A phenylalanine sits on a loop of the target, a head-tail adaptor protein, beside a stretch of strand that mixes greasy and basic side chains. The binder aimed at this site is a nanobody of 124 residues.

Target sequence: MWSDVLYLLEEIESLDELNRPHYSYKETKVYANKISVKRSEFYQAQAAGFKPEKSFEIRTIEFDEDKHTKVKYKDVTYKILRSYEVNSEITEIVLTGLNNNHEQQ

Starting binder: QVQLVESGGGLVQPGGSLRLSCAASGFTSSSRAMGWFRQDPGKEREFVAALNQLFGLIAYADSVKGRFTISRDNAKNTLYLQMNNPKPEDTAVYYCARIRLGIFLGQPEEYRYWGQGTQVTVSS

Computed backbone of the complex, before any changes:
């Protein structure tokens, strides 16, 4: 129980002297419970072309859906596919691996 | 305070063009999905286009494919909808929206943040 460690990654934007954006990540260590990916979430993500690989419970107060886009777990970085606030204390997150898809501008 | 503000609406003739803008502020990440929806009075809100840069996803409603183009300027945190060859059926209030849950771009219930809308009128 609460025996896994995750690092929540928040993308930090800064601007240089020419107002060009530069990005880095702020890491926040959190404790988590590893859980199974739910069947319905697995099916929905597969339909969109993504494979959910891992799912965790984390404390709701530690998670900000507007800030945290990625997670590092055992030195592997994952994208946060979805989050679901179960209640005021517990939030579930569903993770997929990084892939070679390019960001669209 | 998080905010989405649409602009660029107005009157356009069929076959012309119009560009909508959505300025986003109060968000710390540019990687989340944003999109455009539209609504006529008395009708359901309809998906138009969306993109999610984190997952490399772009989606369009079938009714606008090949005519509308969605894009984003990350430096300005601004989403655009380029409307080429608009038709009278494209007349609506256009809303900018930002997704809460990641990858389900066409479903309005997945979007947490909404702008106040901008009117587009395509004359006949």
């Amino acid at each position: 129980m609460w025996s896994d460690v995750l690092y929540l990654l928040e993308e930090i934007e800064s601007l240089d002297e020419l107002n060009r954006p530069h990005y880095s990540y702020k890491e926040t260590k959190v404790y988590a419970n590893k859980i199974s990916v739910k069947r319905s979430e697995f099916y929905q993500a597969q339909a969109a072309g993504f494979k959910p690989e891992k799912s965790f419970e984390i404390r709701t107060i530690e998670f900000d859906e507007d800030k945290h886009t990625k997670v590092k777990y055992k030195d592997v970085t994952y994208k946060i596919l979805r989050s679901y606030e179960v209640n005021s204390e517990i939030t579930e997150i569903v993770l997929t691996g990084l892939n070679n898809n390019h960001e669209q501008q | 305070q998080v905010q989405l503000v649409e602009s660029g609406g107005g009157l356009v003739q069929p076959g012309g063009s119009l560009r909508l803008s959505c300025a986003a502020s109060g968000f710390t990440s540019s990687s989340r999905a944003m999109g455009w929806f539209r609504q006529d009075p008395g009708k359901e809100r309809e998906f138009v286009a969306a993109l999610n840069q984190l997952f490399g996803l772009i989606a369009y409603a079938d009714s606008v494919k090949g005519r509308f183009t969605i894009s984003r300027d990350n430096a300005k945190n601004t989403l655009y909808l380029q409307m080429n060859n608009p038709k009278p059926e494209d007349t609506a209030v256009y809303y900018c929206a930002r997704i809460r849950l990641g990858i389900f771009l066409g479903q309005p219930e997945e979007y947490r943040y909404w702008g106040q809308g901008t009117q587009v009128t395509v004359s006949s």

Residues are numbered sequentially along each chain, without an antibody numbering scheme. All structures and outcomes here are computed rather than measured, and real binding may differ. Each mutant is built on, and compared with, the baseline: the best design so far.

Q: Will F55Y let the binder engage the target more strongly?

A: No, less strongly, by prediction. The binder's Phe55, in CDR2, rests against the target's Phe50, Lys79 and Leu81. Tyrosine adds only a hydroxyl, yet the mutant cannot be placed reliably. This largely greasy patch may have no room or partner for a polar tip.

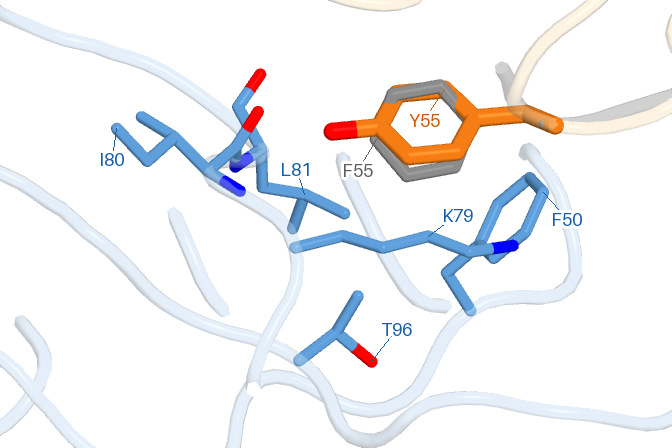
F55Y laid onto the baseline pose near target Phe50, Lys79 and Leu81, with the old side chain gray, the new one orange and target residues blue. Dashes in these pictures mark polar contacts in a single prediction; only those that persist from model to model count as bonds in the text.

Q: Can I order G56S+L57V without worrying about losing binding?

A: Yes, predicted binding holds steady. In CDR2, Ser56 gains a contact with target Asn101, while position 57 trades target Phe50 for His102. Elsewhere, binder Ser30 gains a backbone hydrogen bond to target Glu11, and binder Glu110 loses its salt bridge to target Arg82. These changes may cancel, and the baseline stays.

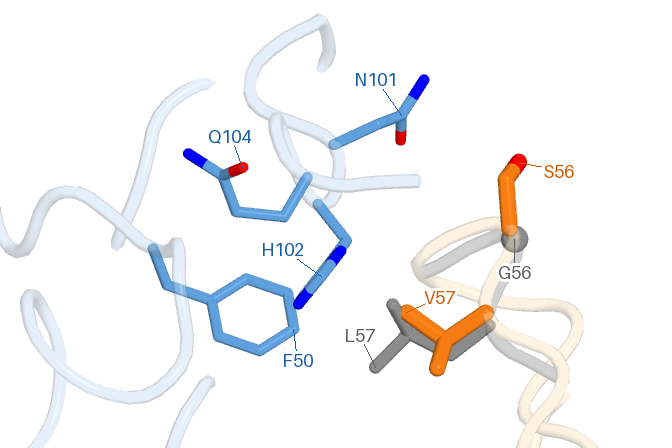
G56S+L57V near target Phe50, Asn101 and His102.

Q: What is the expected outcome of L54M+F55L+R100I?

A: Binding is likely impaired. In the baseline, binder Leu54 touches target Lys79, Phe55 covers the greasy patch, and Arg100 in CDR3 pairs with target Glu65. The mutant gives up a ring and a positive charge, and its position on the target is uncertain. No single edit can be blamed.

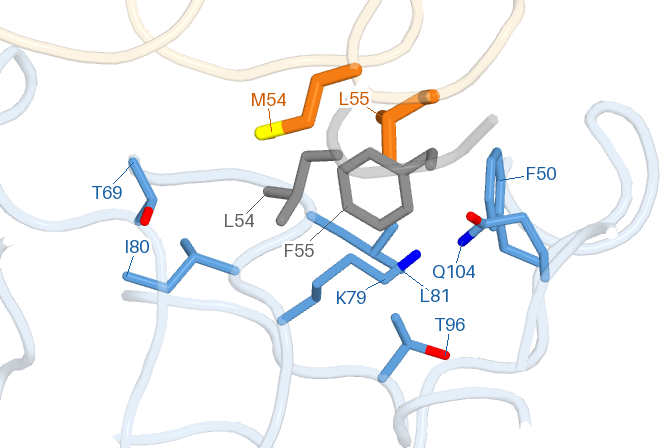
L54M and F55L near target Phe50, Lys79 and Leu81.

Q: Does R100Y+F104Q raise binding?

A: It doesn't; predicted binding is flat, and the baseline stays. Tyr100 still leans on target Glu65 but cannot form a salt bridge. Gln104, also in CDR3, only grazes target Gln44 and Arg82, where phenylalanine made solid contact. Binder Leu101 newly reaches target Phe63, which may offset the losses.

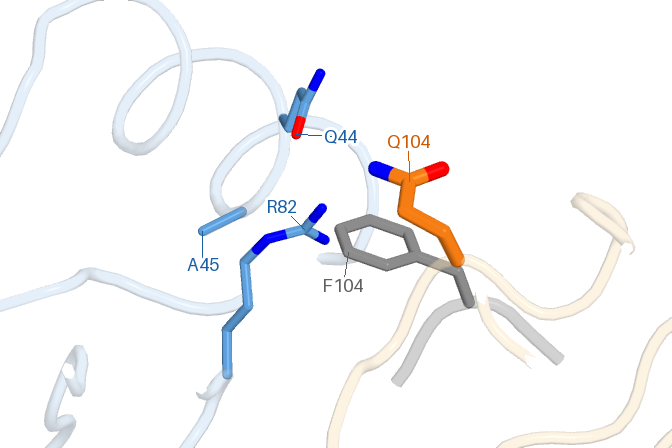
F104Q near target Gln44, Ala45 and Arg82.

Q: Would you keep S30R+R112K or drop it?

A: Keep it; predicted binding improves, making this the baseline. Ser30 in CDR1 hardly reaches target Glu11 and Tyr23. Arginine lies against both, adding a salt bridge and a backbone hydrogen bond to Glu11. In CDR3, position 112 shifts its salt bridge from target Glu65 to Asp66. A long, positive side chain plausibly suits Glu11, though the edits share the credit.

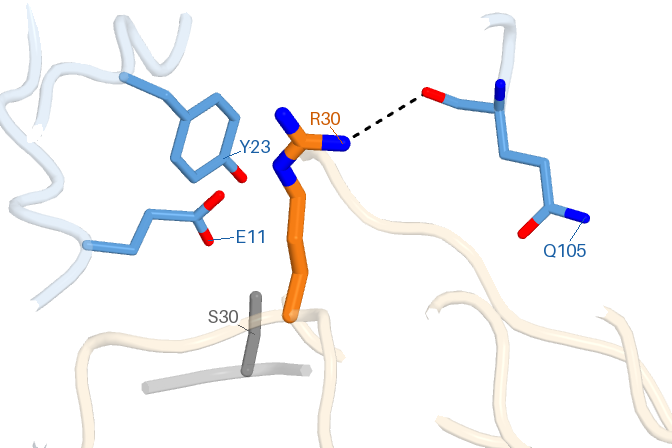
S30R near target Glu11 and Tyr23.

Q: Will L54M+L57W let the binder engage the target more strongly?

A: No, it is expected to bind less strongly. Met54 still touches target Lys79 but loses the backbone hydrogen bond to it. Trp57 spreads beyond target Phe50 to Ala48 and His102, while binder Ile103 loses Ala48 and binder Arg98 loses its salt bridge to target Asp66. Despite gains elsewhere, the bulky ring may displace useful contacts.

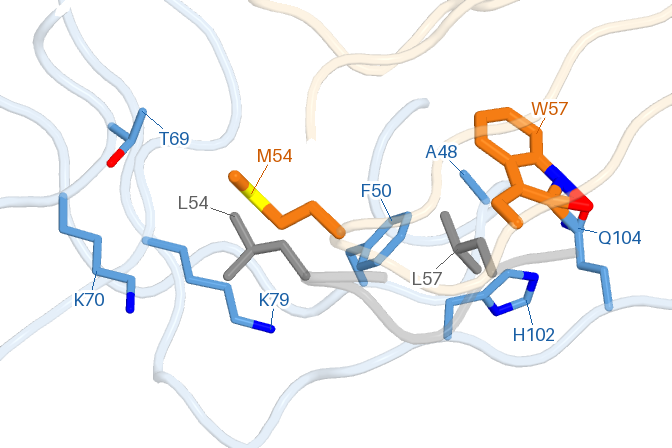
L54M+L57W near target Ala48, Phe50, Lys79 and His102.

Q: Can I order L101I without worrying about losing binding?

A: Yes, modelled binding is about the same. This CDR3 position sits against target Ile80 and Arg82, and isoleucine keeps both while adding Ser83. The two equally sized, greasy side chains appear interchangeable here, so the baseline keeps leucine.

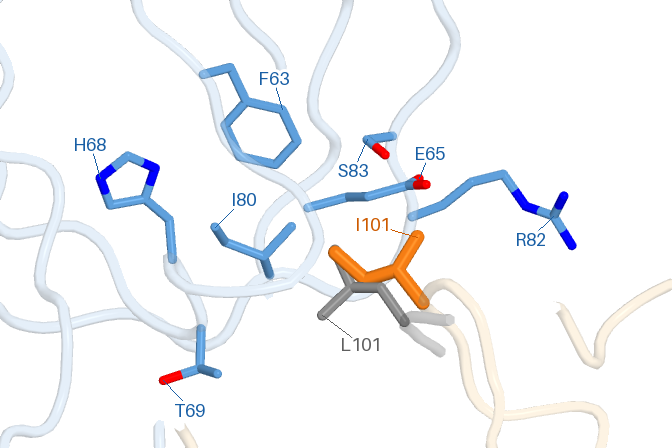
L101I near target Ile80, Arg82 and Ser83.

Q: How is F55V expected to compare with the baseline?

A: Binding is likely much impaired, and no dependable pose emerges. Valine is greasy but probably too short to span target Phe50, Lys79 and Leu81. Together with the tyrosine result, this suggests that the patch needs a broad ring without a polar tip.

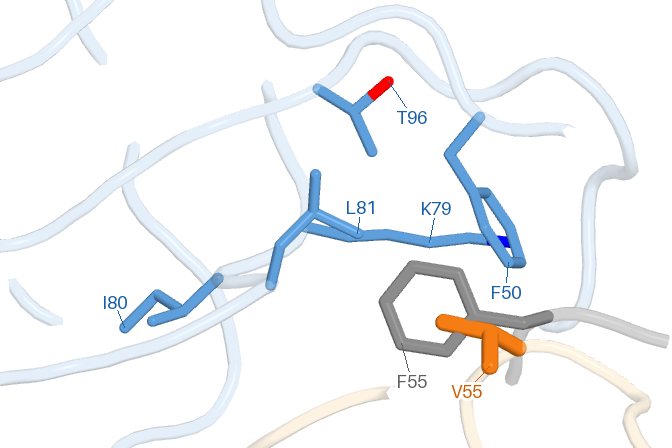
F55V near target Phe50, Lys79 and Leu81.

Q: Does N52S+L54E+L101I raise binding?

A: It does, by a large predicted margin, and becomes the baseline. Position 52 in CDR2 makes no lasting target contact before or after. Glu54 keeps the backbone hydrogen bond to target Lys79 but no longer packs against it; an acid may suit that lysine, although no salt bridge appears. Ile101 holds target Ile80 and Arg82.

Elsewhere, binder Thr28 and Arg100 gain hydrogen bonds to the backbone of target Asp66 and Ser83, respectively. Binder Arg30 leaves target Glu11 and Tyr23 for Glu13, and binder Arg98 loses target Asp66. Since L101I alone was neutral, the CDR2 edits or the combination probably matter, but the contacts hardly explain so large a gain.

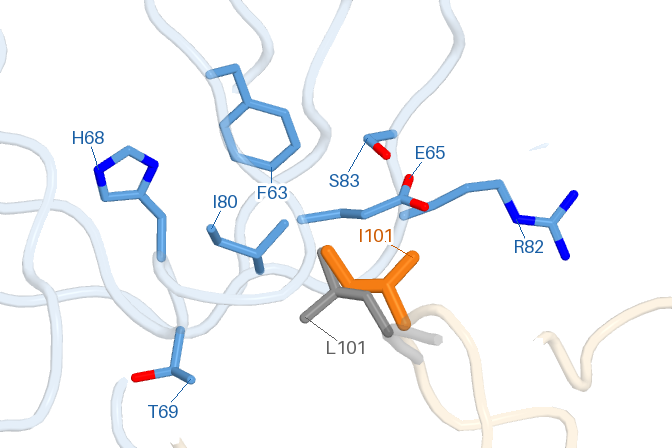
L101I near target Ile80, Arg82 and Ser83.

Q: Would you keep R30S+I101L+K112R or drop it?

A: Drop it; predicted binding suffers badly. Ser30 loses the salt bridge to target Glu13. Leu101 retains its position's contacts and adds target Phe63, while Arg112 still pairs with target Glu65 and Asp66 but no longer packs against Glu65. Losing Arg30 is the likeliest cause, though it is not tested alone.

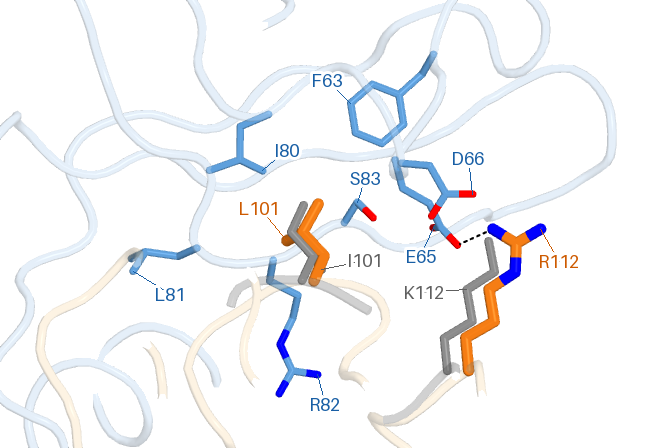
I101L and K112R near target Phe63, Glu65, Asp66, Ile80 and Arg82.

Q: Will R30S+Q53D+F55G let the binder engage the target more strongly?

A: No, far less strongly in the prediction, which settles on no trustworthy arrangement. Binder Gln53 has no regular contact to lose, but the other edits remove the arginine that pairs with target Glu13 and the whole ring beside target Phe50. Either loss could contribute.

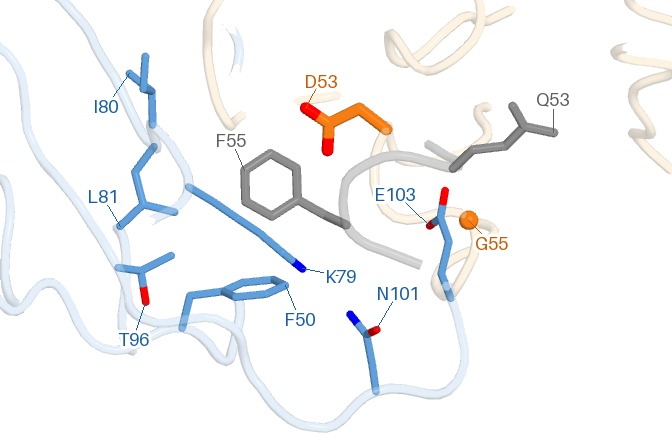
Q53D and F55G laid onto the baseline pose near target Phe50, Lys79, Leu81 and Asn101.

Q: Can I order E54R+L57T without worrying about losing binding?

A: No, predicted binding drops sharply, and the pose is unresolved. Arg54 would put a positive charge near target Lys79, and Thr57 replaces the leucine on target Phe50 with something smaller and more polar. A mutant with valine at 57 held steady earlier, so charge repulsion is the stronger suspect, though unproven.

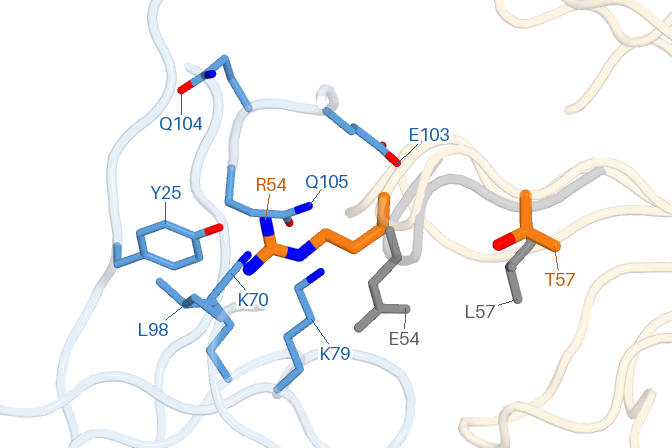
E54R+L57T laid onto the baseline pose near target Lys70, Lys79 and Glu103.

Q: What is the expected outcome of R100K?

A: Binding is likely impaired. Lysine still touches target Glu65 and bonds to the backbone of Ser83, but loses the Glu65 salt bridge and the hydrogen bond to Ser83's side chain. Arginine's broad, forked tip probably serves both partners better. The earlier, neutral mutant with Tyr100 came from a baseline without these Ser83 bonds to lose.

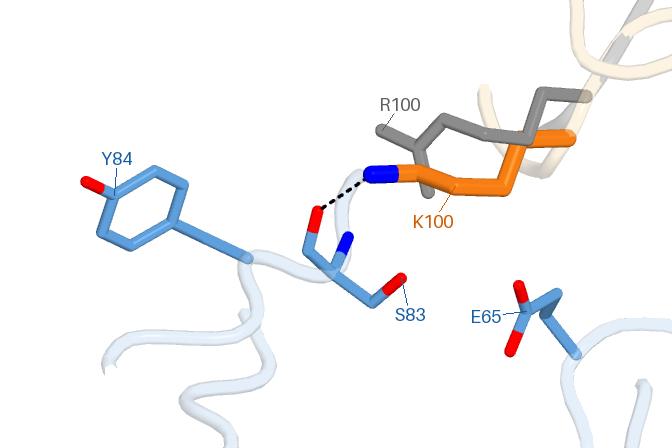
R100K near target Glu65, Ser83 and Tyr84.

Q: Does G102F raise binding?

A: It doesn't; it greatly lowers predicted binding. Gly102 in CDR3 only brushes target Ile80 and Leu81. Phe102 gains a backbone-to-backbone hydrogen bond with Leu81, but binder Arg100 loses its bonds to target Ser83 and binder Arg30 loses target Glu13. Glycine's small size or flexibility may let the loop seat properly.

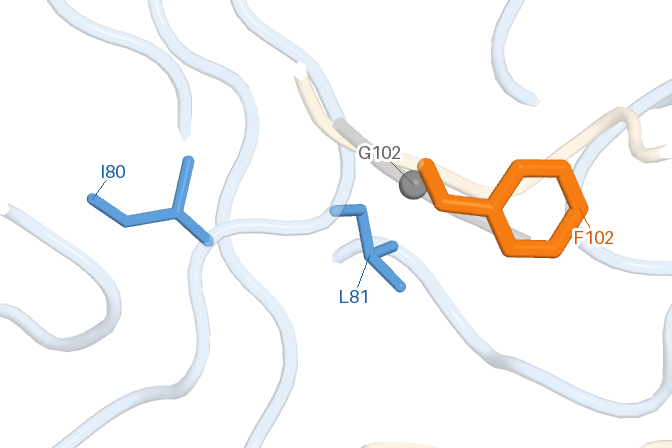
G102F near target Ile80 and Leu81.

Q: Would you keep Q53E+F55W+K112D or drop it?

A: Drop it; computed binding is far weaker. Glu53 makes no lasting contact, and Trp55 extends across the patch to target Ile80 and Thr96. Asp112 replaces salt bridges to target Glu65 and Asp66 with a negative charge near Glu65. Binder Tyr113 loses target Asp66 as binder Thr28 gains contacts there, and binder Arg30 loses target Glu13. Repulsion is a plausible cause, so tryptophan cannot be judged separately.

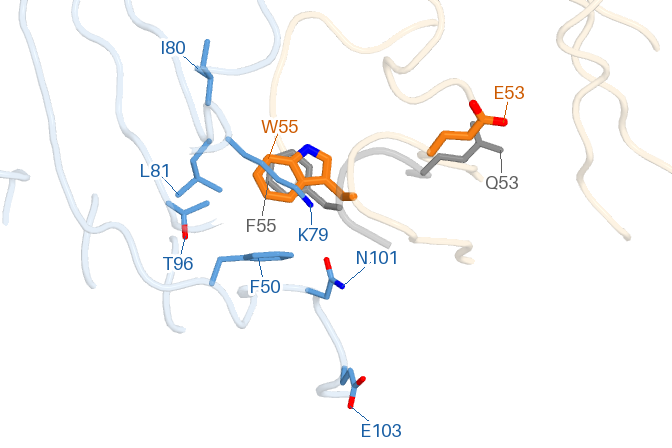
Q53E and F55W near target Phe50, Lys79, Ile80, Leu81 and Thr96.

Q: Will S31H let the binder engage the target more strongly?

A: Yes, it is predicted to bind more strongly, and becomes the baseline. Ser31 in CDR1 skims target Glu11, while histidine makes no persistent contact. Its neighbours change instead: binder Ser29 bonds to the backbone of target Asp66, and binder Arg30 returns from target Glu13 to Glu11 and Tyr23. The benefit seems indirect, perhaps through the shape of the loop.

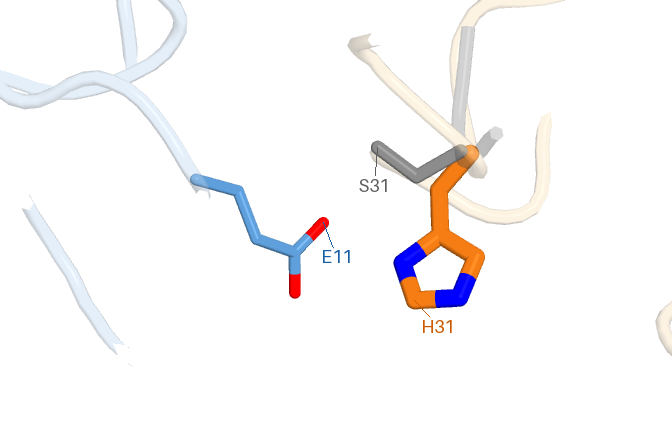
S31H near target Glu11.

The best design overall carries S30R+S31H+N52S+L54E+L101I+R112K. It is predicted to bind far better than the start, with a confidently modelled interface.

Final binder: QVQLVESGGGLVQPGGSLRLSCAASGFTSRHRAMGWFRQDPGKEREFVAALSQEFGLIAYADSVKGRFTISRDNAKNTLYLQMNNPKPEDTAVYYCARIRIGIFLGQPEEYKYWGQGTQVTVSS

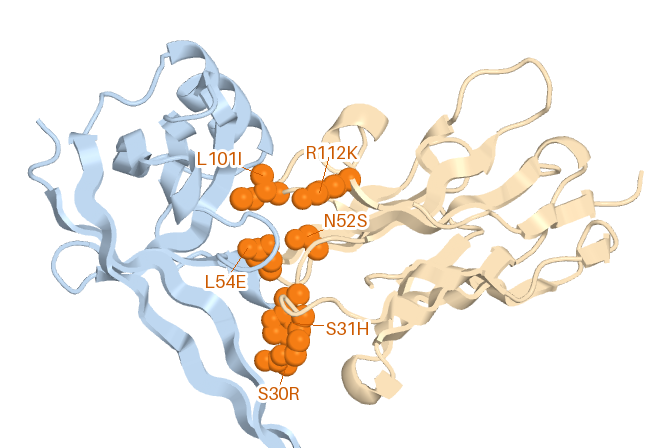
The whole final complex, with the target pale blue, the binder pale orange and side chains that differ from the start as orange spheres.

For this target, the predictions favor a greasy core with positive charges beside it. Binder Phe55 covers target Phe50, Lys79 and Leu81, supported by binder Leu57 and Ile103. Binder Ile101 lies on target Ile80 and Arg82, and binder Phe104 on target Gln44 and Arg82, though its replacement was tolerated in one pair of edits.

The target's acids are best met by binder Arg30 at Glu11, Arg100 at Glu65 and Ser83, and Lys112 at Glu65 and Asp66. Hydrogen bonds from binder Ser29, Arg32 and Tyr113 also hold the Glu65–Asp66 loop. Binder His31 appears to help indirectly, as may Ser52 and Glu54.

In the binder, the predictions argue against tyrosine or valine at 55, lysine at 100 and a bulky replacement for Gly102. Less certainly, since these edits came in groups, they also disfavor serine at 30, arginine at 54, tryptophan at 57 and an acid at 112.